Biochemist: The target is a glutaredoxin domain-containing protein from an unclassified Nitrospirota bacterium, and the site mixes a tryptophan with aspartates and arginines. How does an antibody Fv cover the greasy parts without stranding those charges?

Structural biologist: That is the problem each variant faces. Every structure and binding outcome here is computed, not measured.

Biochemist: The target sequence is: MILYSTDWCPQCKKAKAYLDSLGVSLVEYDVDADEAKRAEMLEKSKGSRGVPLIDVEGIIIRGNNQAAIKKAVEKKRNPE

The starting Fv is: VH: QVQLVQSGSELKKPGASVKVSCKASGYTITYSRTNWVRQAPGQGLEWMGWIYDFYRMATYAQGFTGRFVFSLDTSVSTAYLQISSLKAEDTAVYYCARIKTIPIESGSTTSKMDVWGQGTTVTVSS VL: DIQMTQSPSTLSASVGDRVTITCRASQSDDDYLAWYQQKPGKAPKLLIYKATTLASGVPSRFSGSGSGTEFTLTISSLQPDDFATYYCQQVHMEIWTFGQGTKLEIK

A model of the two together, with the target as the first chain:
């Protein structure tokens, strides 16, 4: 599970805290520090520059949409 | 090589406006934030805020949300600080500085001001 | 808001001395603290970032240490070129904060 973020983004901090509370395995990329991951983010978002961008194993979520994040995580954990 | 070159000193009267330029070379200003920092005579450094073209946003420190406007023109690789309704207390040296974000251990990052303009002195006196 | 307090405000020392400047933050993460040197009439110059990492081209006599809320800048053997004012600086979220500065004077 991937989080694209920046260090100045309050919503990115909230999204990270929420993802941590779900117990997911998270990889975080700072798109200000990593040019290649910024390009990757833009490709996945189809040109959207907004952070956070969250990739739940192919399900792309724009912004700190916790309802959408939870639904995507539950969909990928089904069936346990 | 990375460089920031600022416009020359300004002498202004109270109530006037000033526009300080900060020209970047050796990097693409779109992908880096640019800080503005003030230093009044004999005083310390004071953060004013930053502008970020990639996200088309600016952040202003408390106390700088009124008469101070950051702008940027990527076609000439230049950031601008405009101060309106100048007051004597606006007398200061104004710096621009590039914000560089780098990775650190554990996937976190840090930010630093690795390149500074030479400063622009704005003097406001009647 | 994070408050940054440097001590001392002024420090007098001789060439060859070991000097230490302290920066205390009301709240801090080691990963965001930097030190700057400013000579009269010049722009600040980055010395140290991430509390302990020496910036490119900075002489090895400069070092940073500390964690949490207390940080130090050390010059192991003071040189005439080190006469300057030193600032600590922290970033928390999107807010940048400087210490008030420490003026280092050569005796």
């Amino acid at each position: 599970m991937i989080l694209y973020s920046t260090d100045w983004c309050p919503q990115c901090k909230k999204a990270k805290a929420y993802l941590d509370s779900l117990g997911v395995s998270l990889v975080e990329y700072d798109v200000d520090a990593d040019e290649a991951k910024r390009a990757e983010m833009l490709e996945k978002s189809k040109g959207s520059r907004g952070v956070p961008l969250i990739d739940v194993e192919g399900i792309i979520i724009r912004g700190n949409n916790q309802a959408a994040i939870k639904k995507a995580v539950e969909k990928k954990r089904n069936p346990e | 090589q990375v460089q920031l070159v600022q416009s020359g000193s300004e002498l202004k009267k109270p109530g006037a406006s000033v526009k300080v330029s900060c020209k970047a070379s050796g990097y693409t200003i779109t992908y880096s934030r640019t800080n503005w920092v003030r230093q009044a005579p004999g005083q310390g450094l004071e953060w004013m805020g930053w502008i970020y073209d990639f996200y088309r946003m600016a952040t202003y420190a408390q106390g700088f949300t009124g008469r101070f406007v950051f702008s940027l023109d990527t076609s000439v690789s230049t950031a601008y600080l405009q101060i309106s309704s100048l007051k004597a207390e606006d007398t200061a040296v104004y710096y621009c500085a590039r914000i560089k974000t780098i990775p650190i251990e554990s996937g976190s990052t840090t930010s630093k001001m690795d390149v500074w303009g030479q400063g622009t002195t704005v003097t406001v006196s009647s | 808001d994070i408050q940054m307090t440097q001590s001392p405000s002024t420090l007098s020392a001789s060439v060859g001395d070991r000097v230490t400047i302290t920066c205390r933050a009301s709240q801090s993460d080691d990963d965001y603290l930097a030190w700057y040197q400013q000579k009269p009439g010049k722009a600040p110059k980055l010395l140290i970032y991430k509390a302990t990492t020496l910036a490119s081209g900075v002489p090895s006599r400069f070092s940073g240490s500390g964690s949490g809320t207390e940080f130090t800048l050390t010059i192991s053997s003071l040189q005439p070129d080190d006469f300057a004012t030193y600032y600590c600086q922290q970033v928390h979220m999107e807010i940048w904060t400087f210490g008030q500065g420490t003026k280092l004077e050569i005796k």

Structural biologist: Numbering runs sequentially along each chain. Antibody residues carry VH or VL; all others are the target's.

Biochemist: I'm tempted to drop VH Ser106Pro + VL Leu33Phe + VL Glu94Ile. Only VL Glu94 reaches the target, grazing Trp8. Would I miss a better binder?

Structural biologist: Yes, keep it; predicted binding improves, making this the running best. VL Ile94 packs against Trp8, while the other two still make no steady contact. A hydrocarbon plausibly suits the indole better than a carboxylate, though the credit is shared.

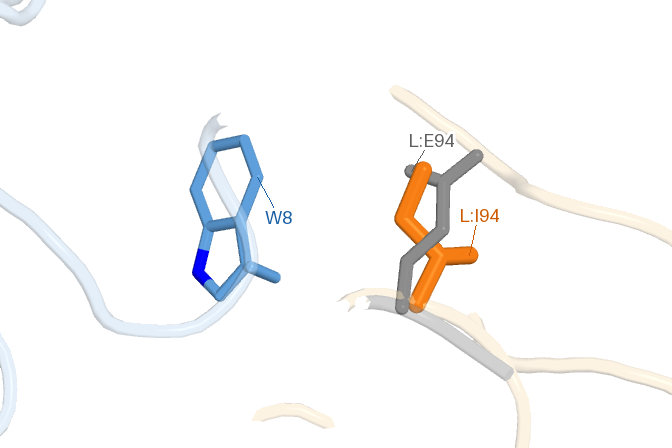
VL Glu94Ile beside Trp8, with the old side chain gray, the new one orange and target residues blue. In every panel, a dashed line is a polar contact in that particular model; the text counts only contacts that most of the models share.

Biochemist: VH Arg33 forms a salt bridge with Asp7 and lies against Trp8; VH Ile102 brushes Ala33. Would VH Arg33Pro + VH Ile102Asp bind any differently?

Structural biologist: Yes, far more weakly in the prediction, with no reliable pose. Proline cannot pair with Asp7, and the added aspartate may be unwelcome near an acidic loop.

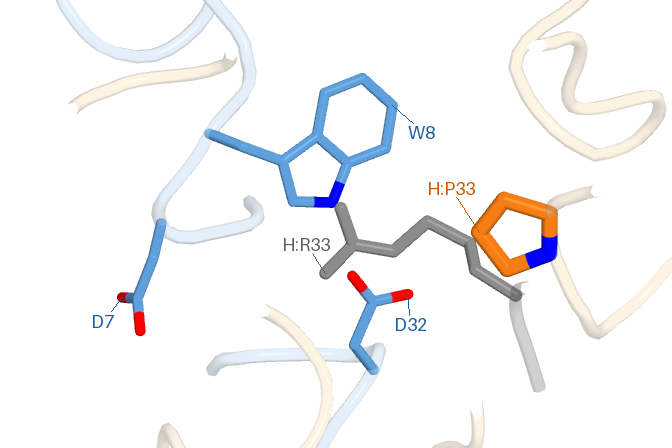
VH Arg33Pro with Asp7, Trp8 and Asp32.

Biochemist: Does VH Tyr31Leu + VH Thr101Trp + VL Met93Ile help, or is it a liability?

Structural biologist: VH Tyr31 rests on Arg38, VH Thr101 on Asp32 and Ala33, and VL Met93 on Pro10 and Lys13. Replacing them is a large predicted liability, and placement becomes uncertain. Tryptophan may be too bulky for the threonine's space, but any of the three could be responsible.

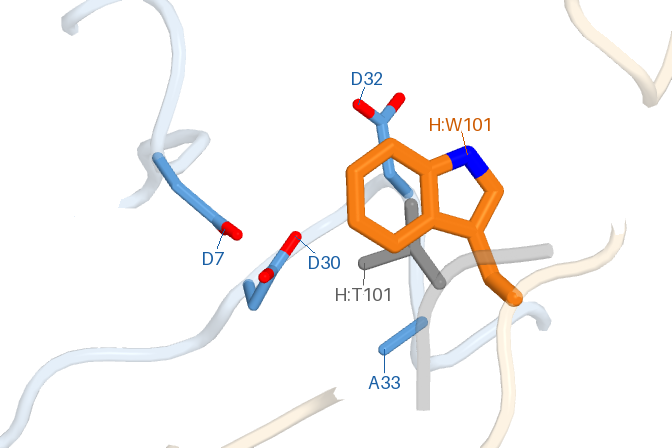
VH Thr101Trp with Asp7, Asp30, Asp32 and Ala33.

Biochemist: Is VH Tyr31Arg + VH Tyr52Ala + VH Phe54Ile worse than the running best?

Structural biologist: Besides VH Tyr31 on Arg38, that involves VH Tyr52, which packs on Trp8 and Asp32 and hydrogen-bonds to the latter. VH Phe54 covers Arg38, Leu42 and Arg49, its backbone bonding to Arg49. Predicted binding is much worse, without a dependable pose. Stripping these rings probably costs packing, and the new arginine could repel Arg38.

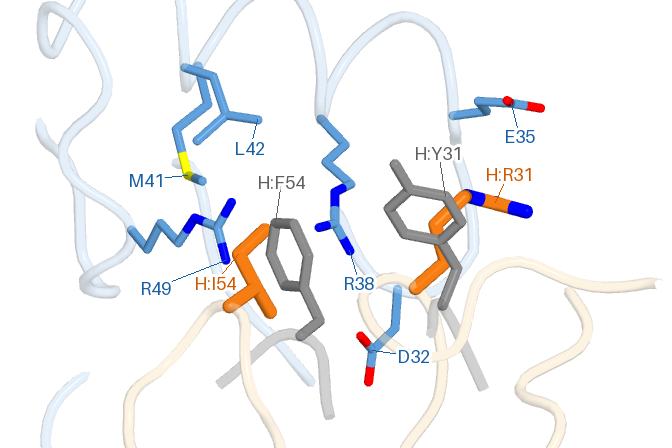
VH Phe54Ile and VH Tyr31Arg with Asp32, Arg38, Leu42 and Arg49.

Biochemist: VH Trp50 sits against Trp8, and VH Phe54 on that arginine and leucine patch. Should I prioritize VH Trp50Met + VH Phe54Asp?

Structural biologist: No, computed binding falls sharply, and no convincing complex emerges. Aspartate might seem a match for arginines, but their long hydrocarbon stems and Leu42 probably favor a ring. Losing the indole beside Trp8 may also hurt.

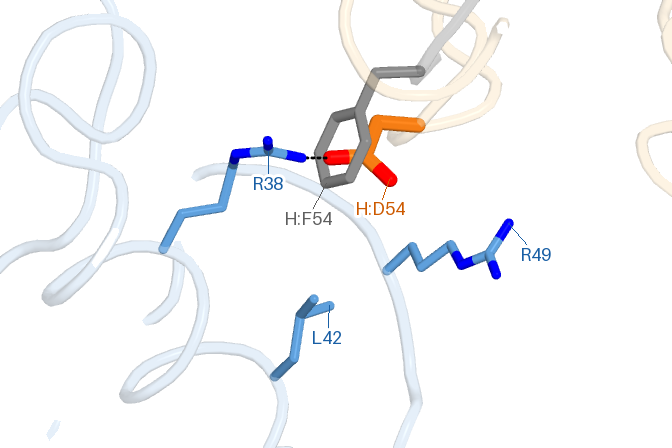
VH Phe54Asp with Arg38, Leu42 and Arg49.

Biochemist: VH Arg33 and VH Ser111 both engage Asp7, by salt bridge and hydrogen bond. Would skipping VH Arg33Tyr + VH Ser111Asp cost me a better binder?

Structural biologist: No, drop it; expected binding declines steeply, and the pose is unresolved. Presumably Asp7 loses its positive partner while acquiring a negative neighbor.

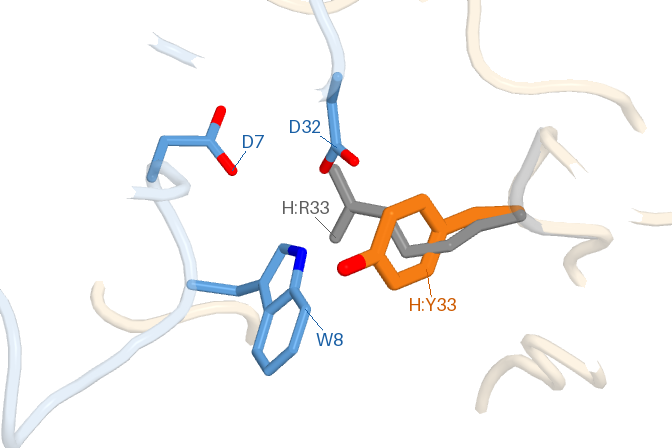
VH Arg33Tyr laid onto the earlier design's pose, with Asp7, Trp8 and Asp32.

Biochemist: Neither old residue in VH Ile99Leu + VH Pro106Ser holds a steady target contact. Would binding differ?

Structural biologist: Yes, it is modelled as weaker. The replacements make no steady contact either. Elsewhere, VH Tyr55 gains Thr6 but loses its hydrogen bond to Arg49's backbone, and VH Thr109 gains Ala33. The contacts don't clearly explain the decline; loop shape may matter.

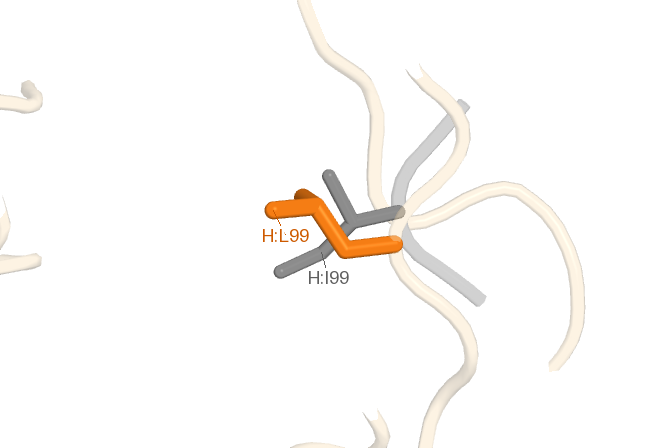
VH Ile99Leu, with no target residue close enough to draw.

Biochemist: Is VH Tyr55Phe + VH Thr101Leu an improvement or a liability?

Structural biologist: VH Tyr55 packs against Trp8, Arg49 and Val51 and bonds to Arg49's backbone; VH Thr101 lies on Asp32 and Ala33. The pair is a predicted liability, with no trustworthy pose. Either the missing hydroxyl or a larger, greasier residue beside Asp32 could explain it.

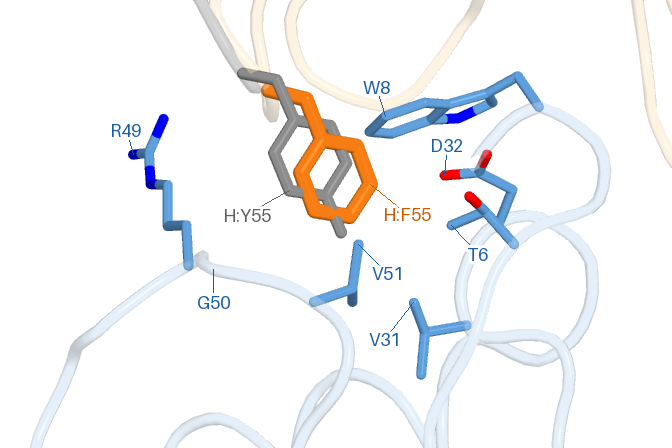
VH Tyr55Phe with Thr6, Trp8, Arg49 and Val51.

Biochemist: Is VH Thr101Tyr + VL Met93Leu worse? The threonine touches Asp32 and Ala33, the methionine Pro10 and Lys13.

Structural biologist: Yes, far worse by prediction, and the Fv finds no settled position. Every enlargement of VH Thr101 so far accompanies a decline, suggesting tight space, though none comes alone.

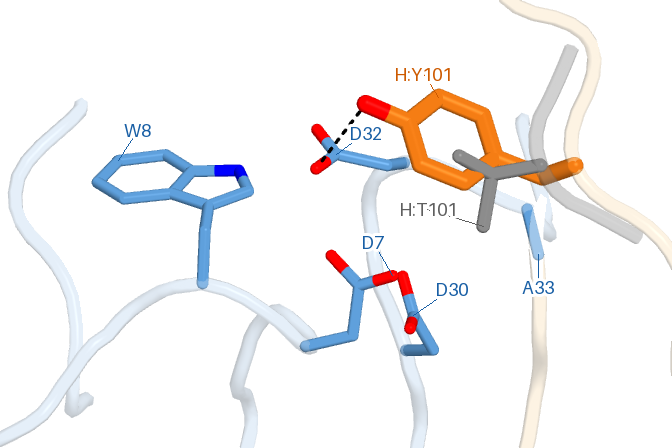
VH Thr101Tyr with Asp7, Asp30, Asp32 and Ala33.

Biochemist: Should I prioritize VH Tyr55Phe + VL Met93Phe? That alters the tyrosine bonded to Arg49's backbone and the methionine on Pro10 and Lys13.

Structural biologist: Yes, predicted binding rises, and this becomes the running best. VH Phe55 keeps Trp8, Arg49 and Val51 and adds Thr6 and Gly50. VL Phe93 meets Trp8 and Lys13, and VH Phe54 reaches Met41. Broader packing seems to outweigh the lost hydrogen bond, casting suspicion on VH Thr101Leu in the earlier pairing.

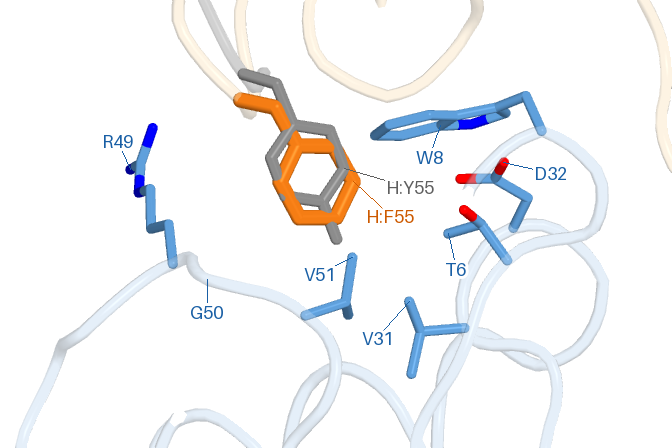
VH Tyr55Phe with Thr6, Trp8, Arg49, Gly50 and Val51.

Biochemist: VH Met57 touches Trp8, while VL Tyr32 packs on Asp7 and hydrogen-bonds to it. Would I miss a better binder by dropping VH Met57Tyr + VL Tyr32Glu?

Structural biologist: No, computed binding drops heavily. VH Tyr57 still meets Trp8, but VL Glu32 puts negative charge beside Asp7, the likely culprit. VH Thr109 takes over from VH Ser111 in bonding to Asp7, and VH Phe55 loses Gly50.

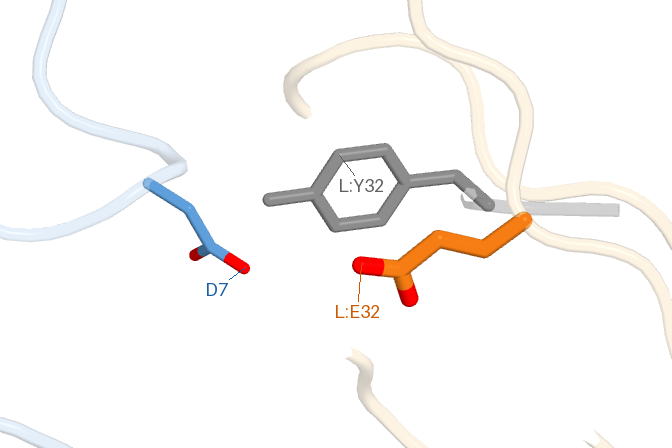
VL Tyr32Glu beside Asp7.

Biochemist: VH Tyr52 spans Trp8 and Asp32, bonding to the aspartate; VH Pro103 just skims Ala33. Would VH Tyr52Met + VH Pro103His shift binding?

Structural biologist: Yes, it is predicted to be much weaker. VH Met52 hardly reaches either partner, although VH His103 packs on Ala33. VH Arg33 swaps Asp7 for Asp32, VH Thr101 bonds to Asp32, and VH Thr109 again replaces VH Ser111 at Asp7. The tyrosine may be organizing this whole polar network.

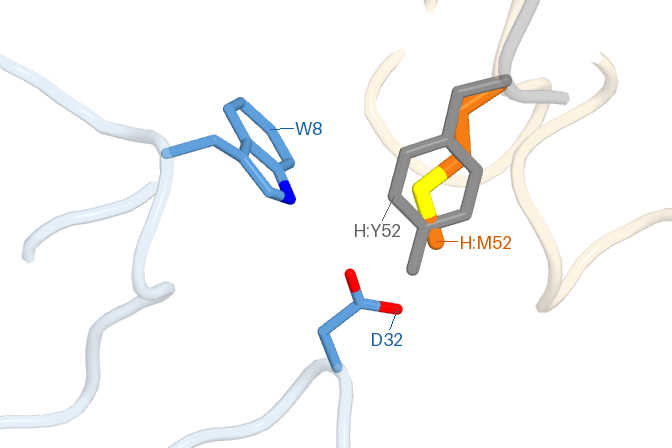
VH Tyr52Met with Trp8 and Asp32.

Biochemist: Does VH Arg33Trp + VL Tyr32Trp help or hurt? Both old residues hold Asp7, and the arginine also touches Trp8.

Structural biologist: It is a severe liability in the model, leaving no credible pose. Indoles can donate hydrogen bonds, but they lack charge and probably crowd Asp7.

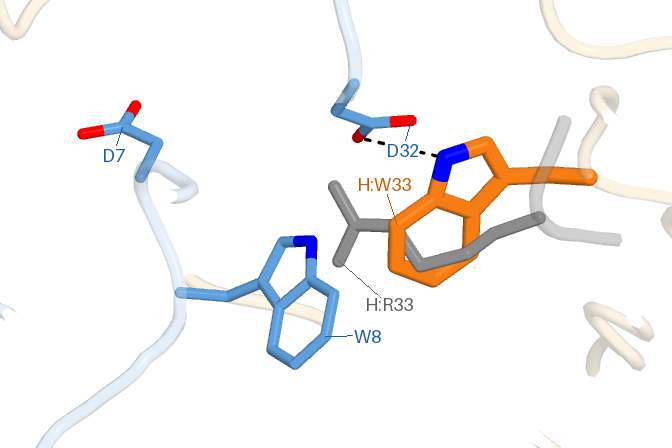
VH Arg33Trp with Asp7, Trp8 and Asp32.

Biochemist: Is VH Arg33Val + VL Phe93Trp worse? It replaces the arginine bridging to Asp7 and the ring against Trp8 and Lys13.

Structural biologist: Yes, expected binding is far worse, and placement is unreliable. Every variant lacking VH Arg33 fares badly, which points to the salt bridge, although each carries a second change.

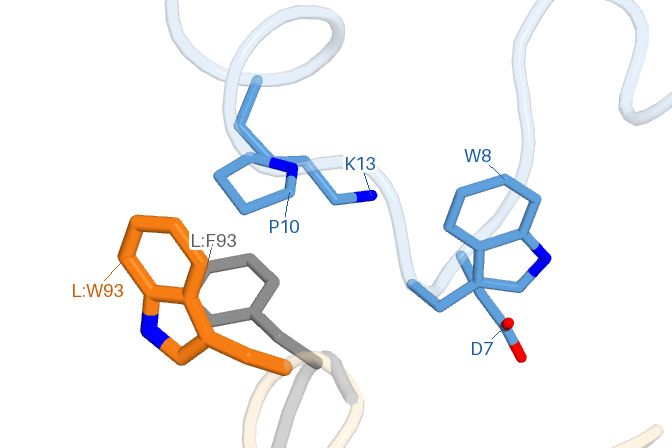
VL Phe93Trp laid onto the earlier design's pose, with Asp7, Trp8, Pro10 and Lys13.

Biochemist: VH Thr109 packs on Asp30 and hydrogen-bonds to it; VL Phe93 lies on Trp8 and Lys13. Does VH Thr109Val + VL Phe93Met deserve priority?

Structural biologist: Yes, predicted binding rises, giving a new running best. VH Val109 packs against Asp7, Asp30 and Ala33, and the restored VL Met93 touches Pro10. Valine is shaped like threonine, so fit may matter more here than a hydrogen bond, though neither change is isolated.

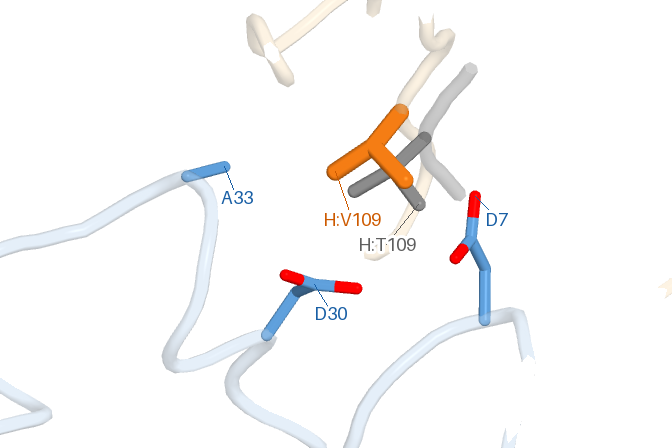
VH Thr109Val with Asp7, Asp30 and Ala33.

Biochemist: VH Phe55 now contacts Thr6, Trp8, Arg49 and Val51; VH Ser108 has no steady partner. Would dropping VH Phe55Tyr + VH Ser108Thr lose a better binder?

Structural biologist: No, modelled binding declines. VH Tyr55 and the VH Phe54 backbone regain hydrogen bonds to Arg49, but the Thr6 contact goes, and VH Thr108 engages nothing steadily. Those bonds may not repay the cost of taking water away from the polar groups.

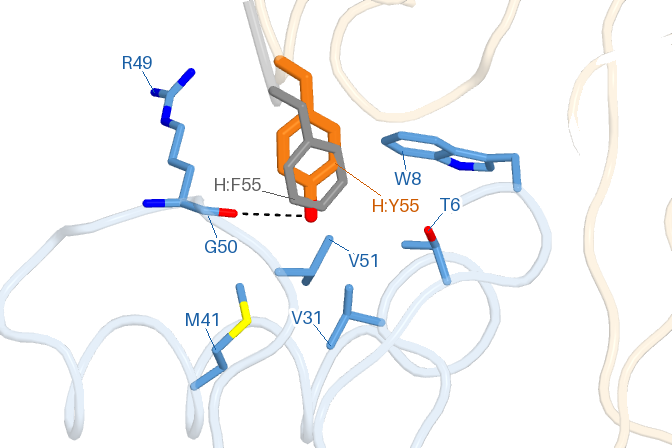
VH Phe55Tyr with Thr6, Trp8, Arg49 and Val51.

Biochemist: Would VH Asp53Ala + VH Phe55Tyr bind differently? The aspartate only grazes Arg49, while the ring has those same packing partners.

Structural biologist: Yes, more weakly by prediction. VH Ala53 also grazes Arg49. Both hydrogen bonds return and Thr6 stays in contact, but VH Phe54 loses Met41. Losing Thr6 therefore cannot explain both declines; the hydroxyl is a shared suspect, though removing an acid near Arg49 may contribute.

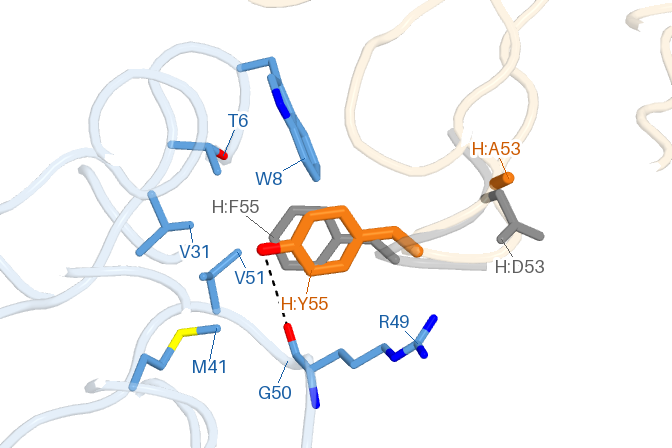
VH Phe55Tyr and VH Asp53Ala with Thr6, Trp8, Met41 and Arg49.

Biochemist: Is VH Tyr52His + VH Phe55Tyr worse than the running best? Both old rings touch Trp8, and the tyrosine bonds to Asp32.

Structural biologist: Yes, much worse as computed, with no clear pose. The other variants restoring VH Tyr55 decline less, so I suspect histidine is too short to serve both Trp8 and Asp32.

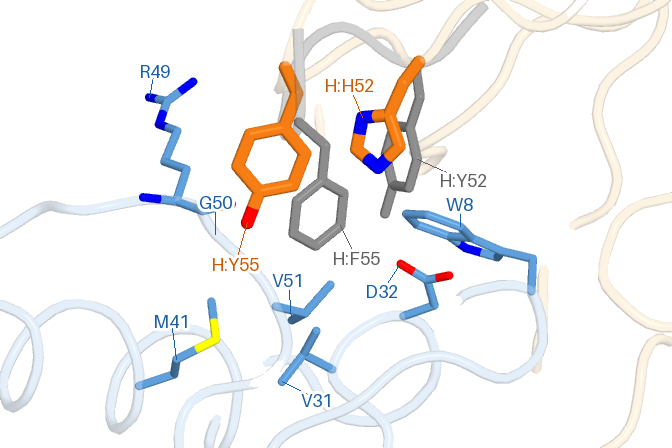
VH Phe55Tyr and VH Tyr52His laid onto the earlier design's pose, with Trp8, Asp32 and Arg49.

Biochemist: Which design is best overall?

Structural biologist: The one carrying VH Tyr55Phe + VH Ser106Pro + VH Thr109Val + VL Leu33Phe + VL Glu94Ile. Its predicted binding is far better than the start's, though the modelled interface is only moderately confident. Its sequence is: VH: QVQLVQSGSELKKPGASVKVSCKASGYTITYSRTNWVRQAPGQGLEWMGWIYDFFRMATYAQGFTGRFVFSLDTSVSTAYLQISSLKAEDTAVYYCARIKTIPIEPGSVTSKMDVWGQGTTVTVSS VL: DIQMTQSPSTLSASVGDRVTITCRASQSDDDYFAWYQQKPGKAPKLLIYKATTLASGVPSRFSGSGSGTEFTLTISSLQPDDFATYYCQQVHMIIWTFGQGTKLEIK

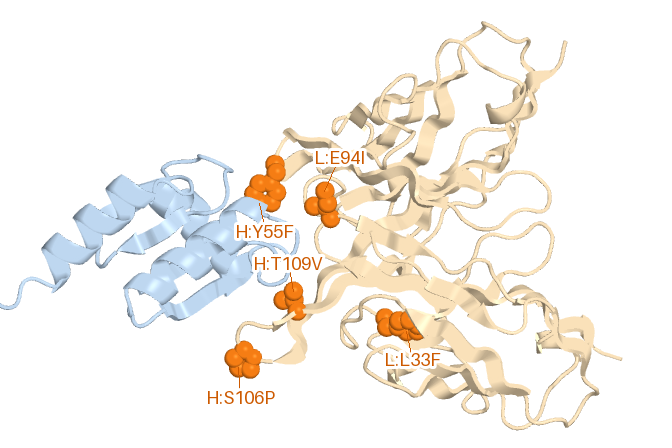
The final complex, target pale blue and binder pale orange, with side chains that differ from the start as orange spheres.

Biochemist: So what does this target want from a binder?

Structural biologist: The predictions favor enclosing Trp8 in aromatic and aliphatic side chains: VH Trp50, VH Tyr52, VH Phe55, VH Met57 and VL Ile94. They favor a positive charge and hydroxyls for Asp7, from VH Arg33, VH Ser111 and VL Tyr32, and the VH Tyr52 hydroxyl for Asp32. Rings at VH Tyr31 and VH Phe54 suit the patch around Arg38, compact VH Thr101 and VH Val109 fit beside Ala33, and VL Met93 covers Pro10.

Since changes come in groups, these assignments are inferences. The predictions argue against acids near Asp7, bulk at VH position 101, and replacing VH Arg33, VH Tyr52 or VH Phe54. At VH positions 55 and 109, they lean toward nonpolar packing over an extra hydrogen bond.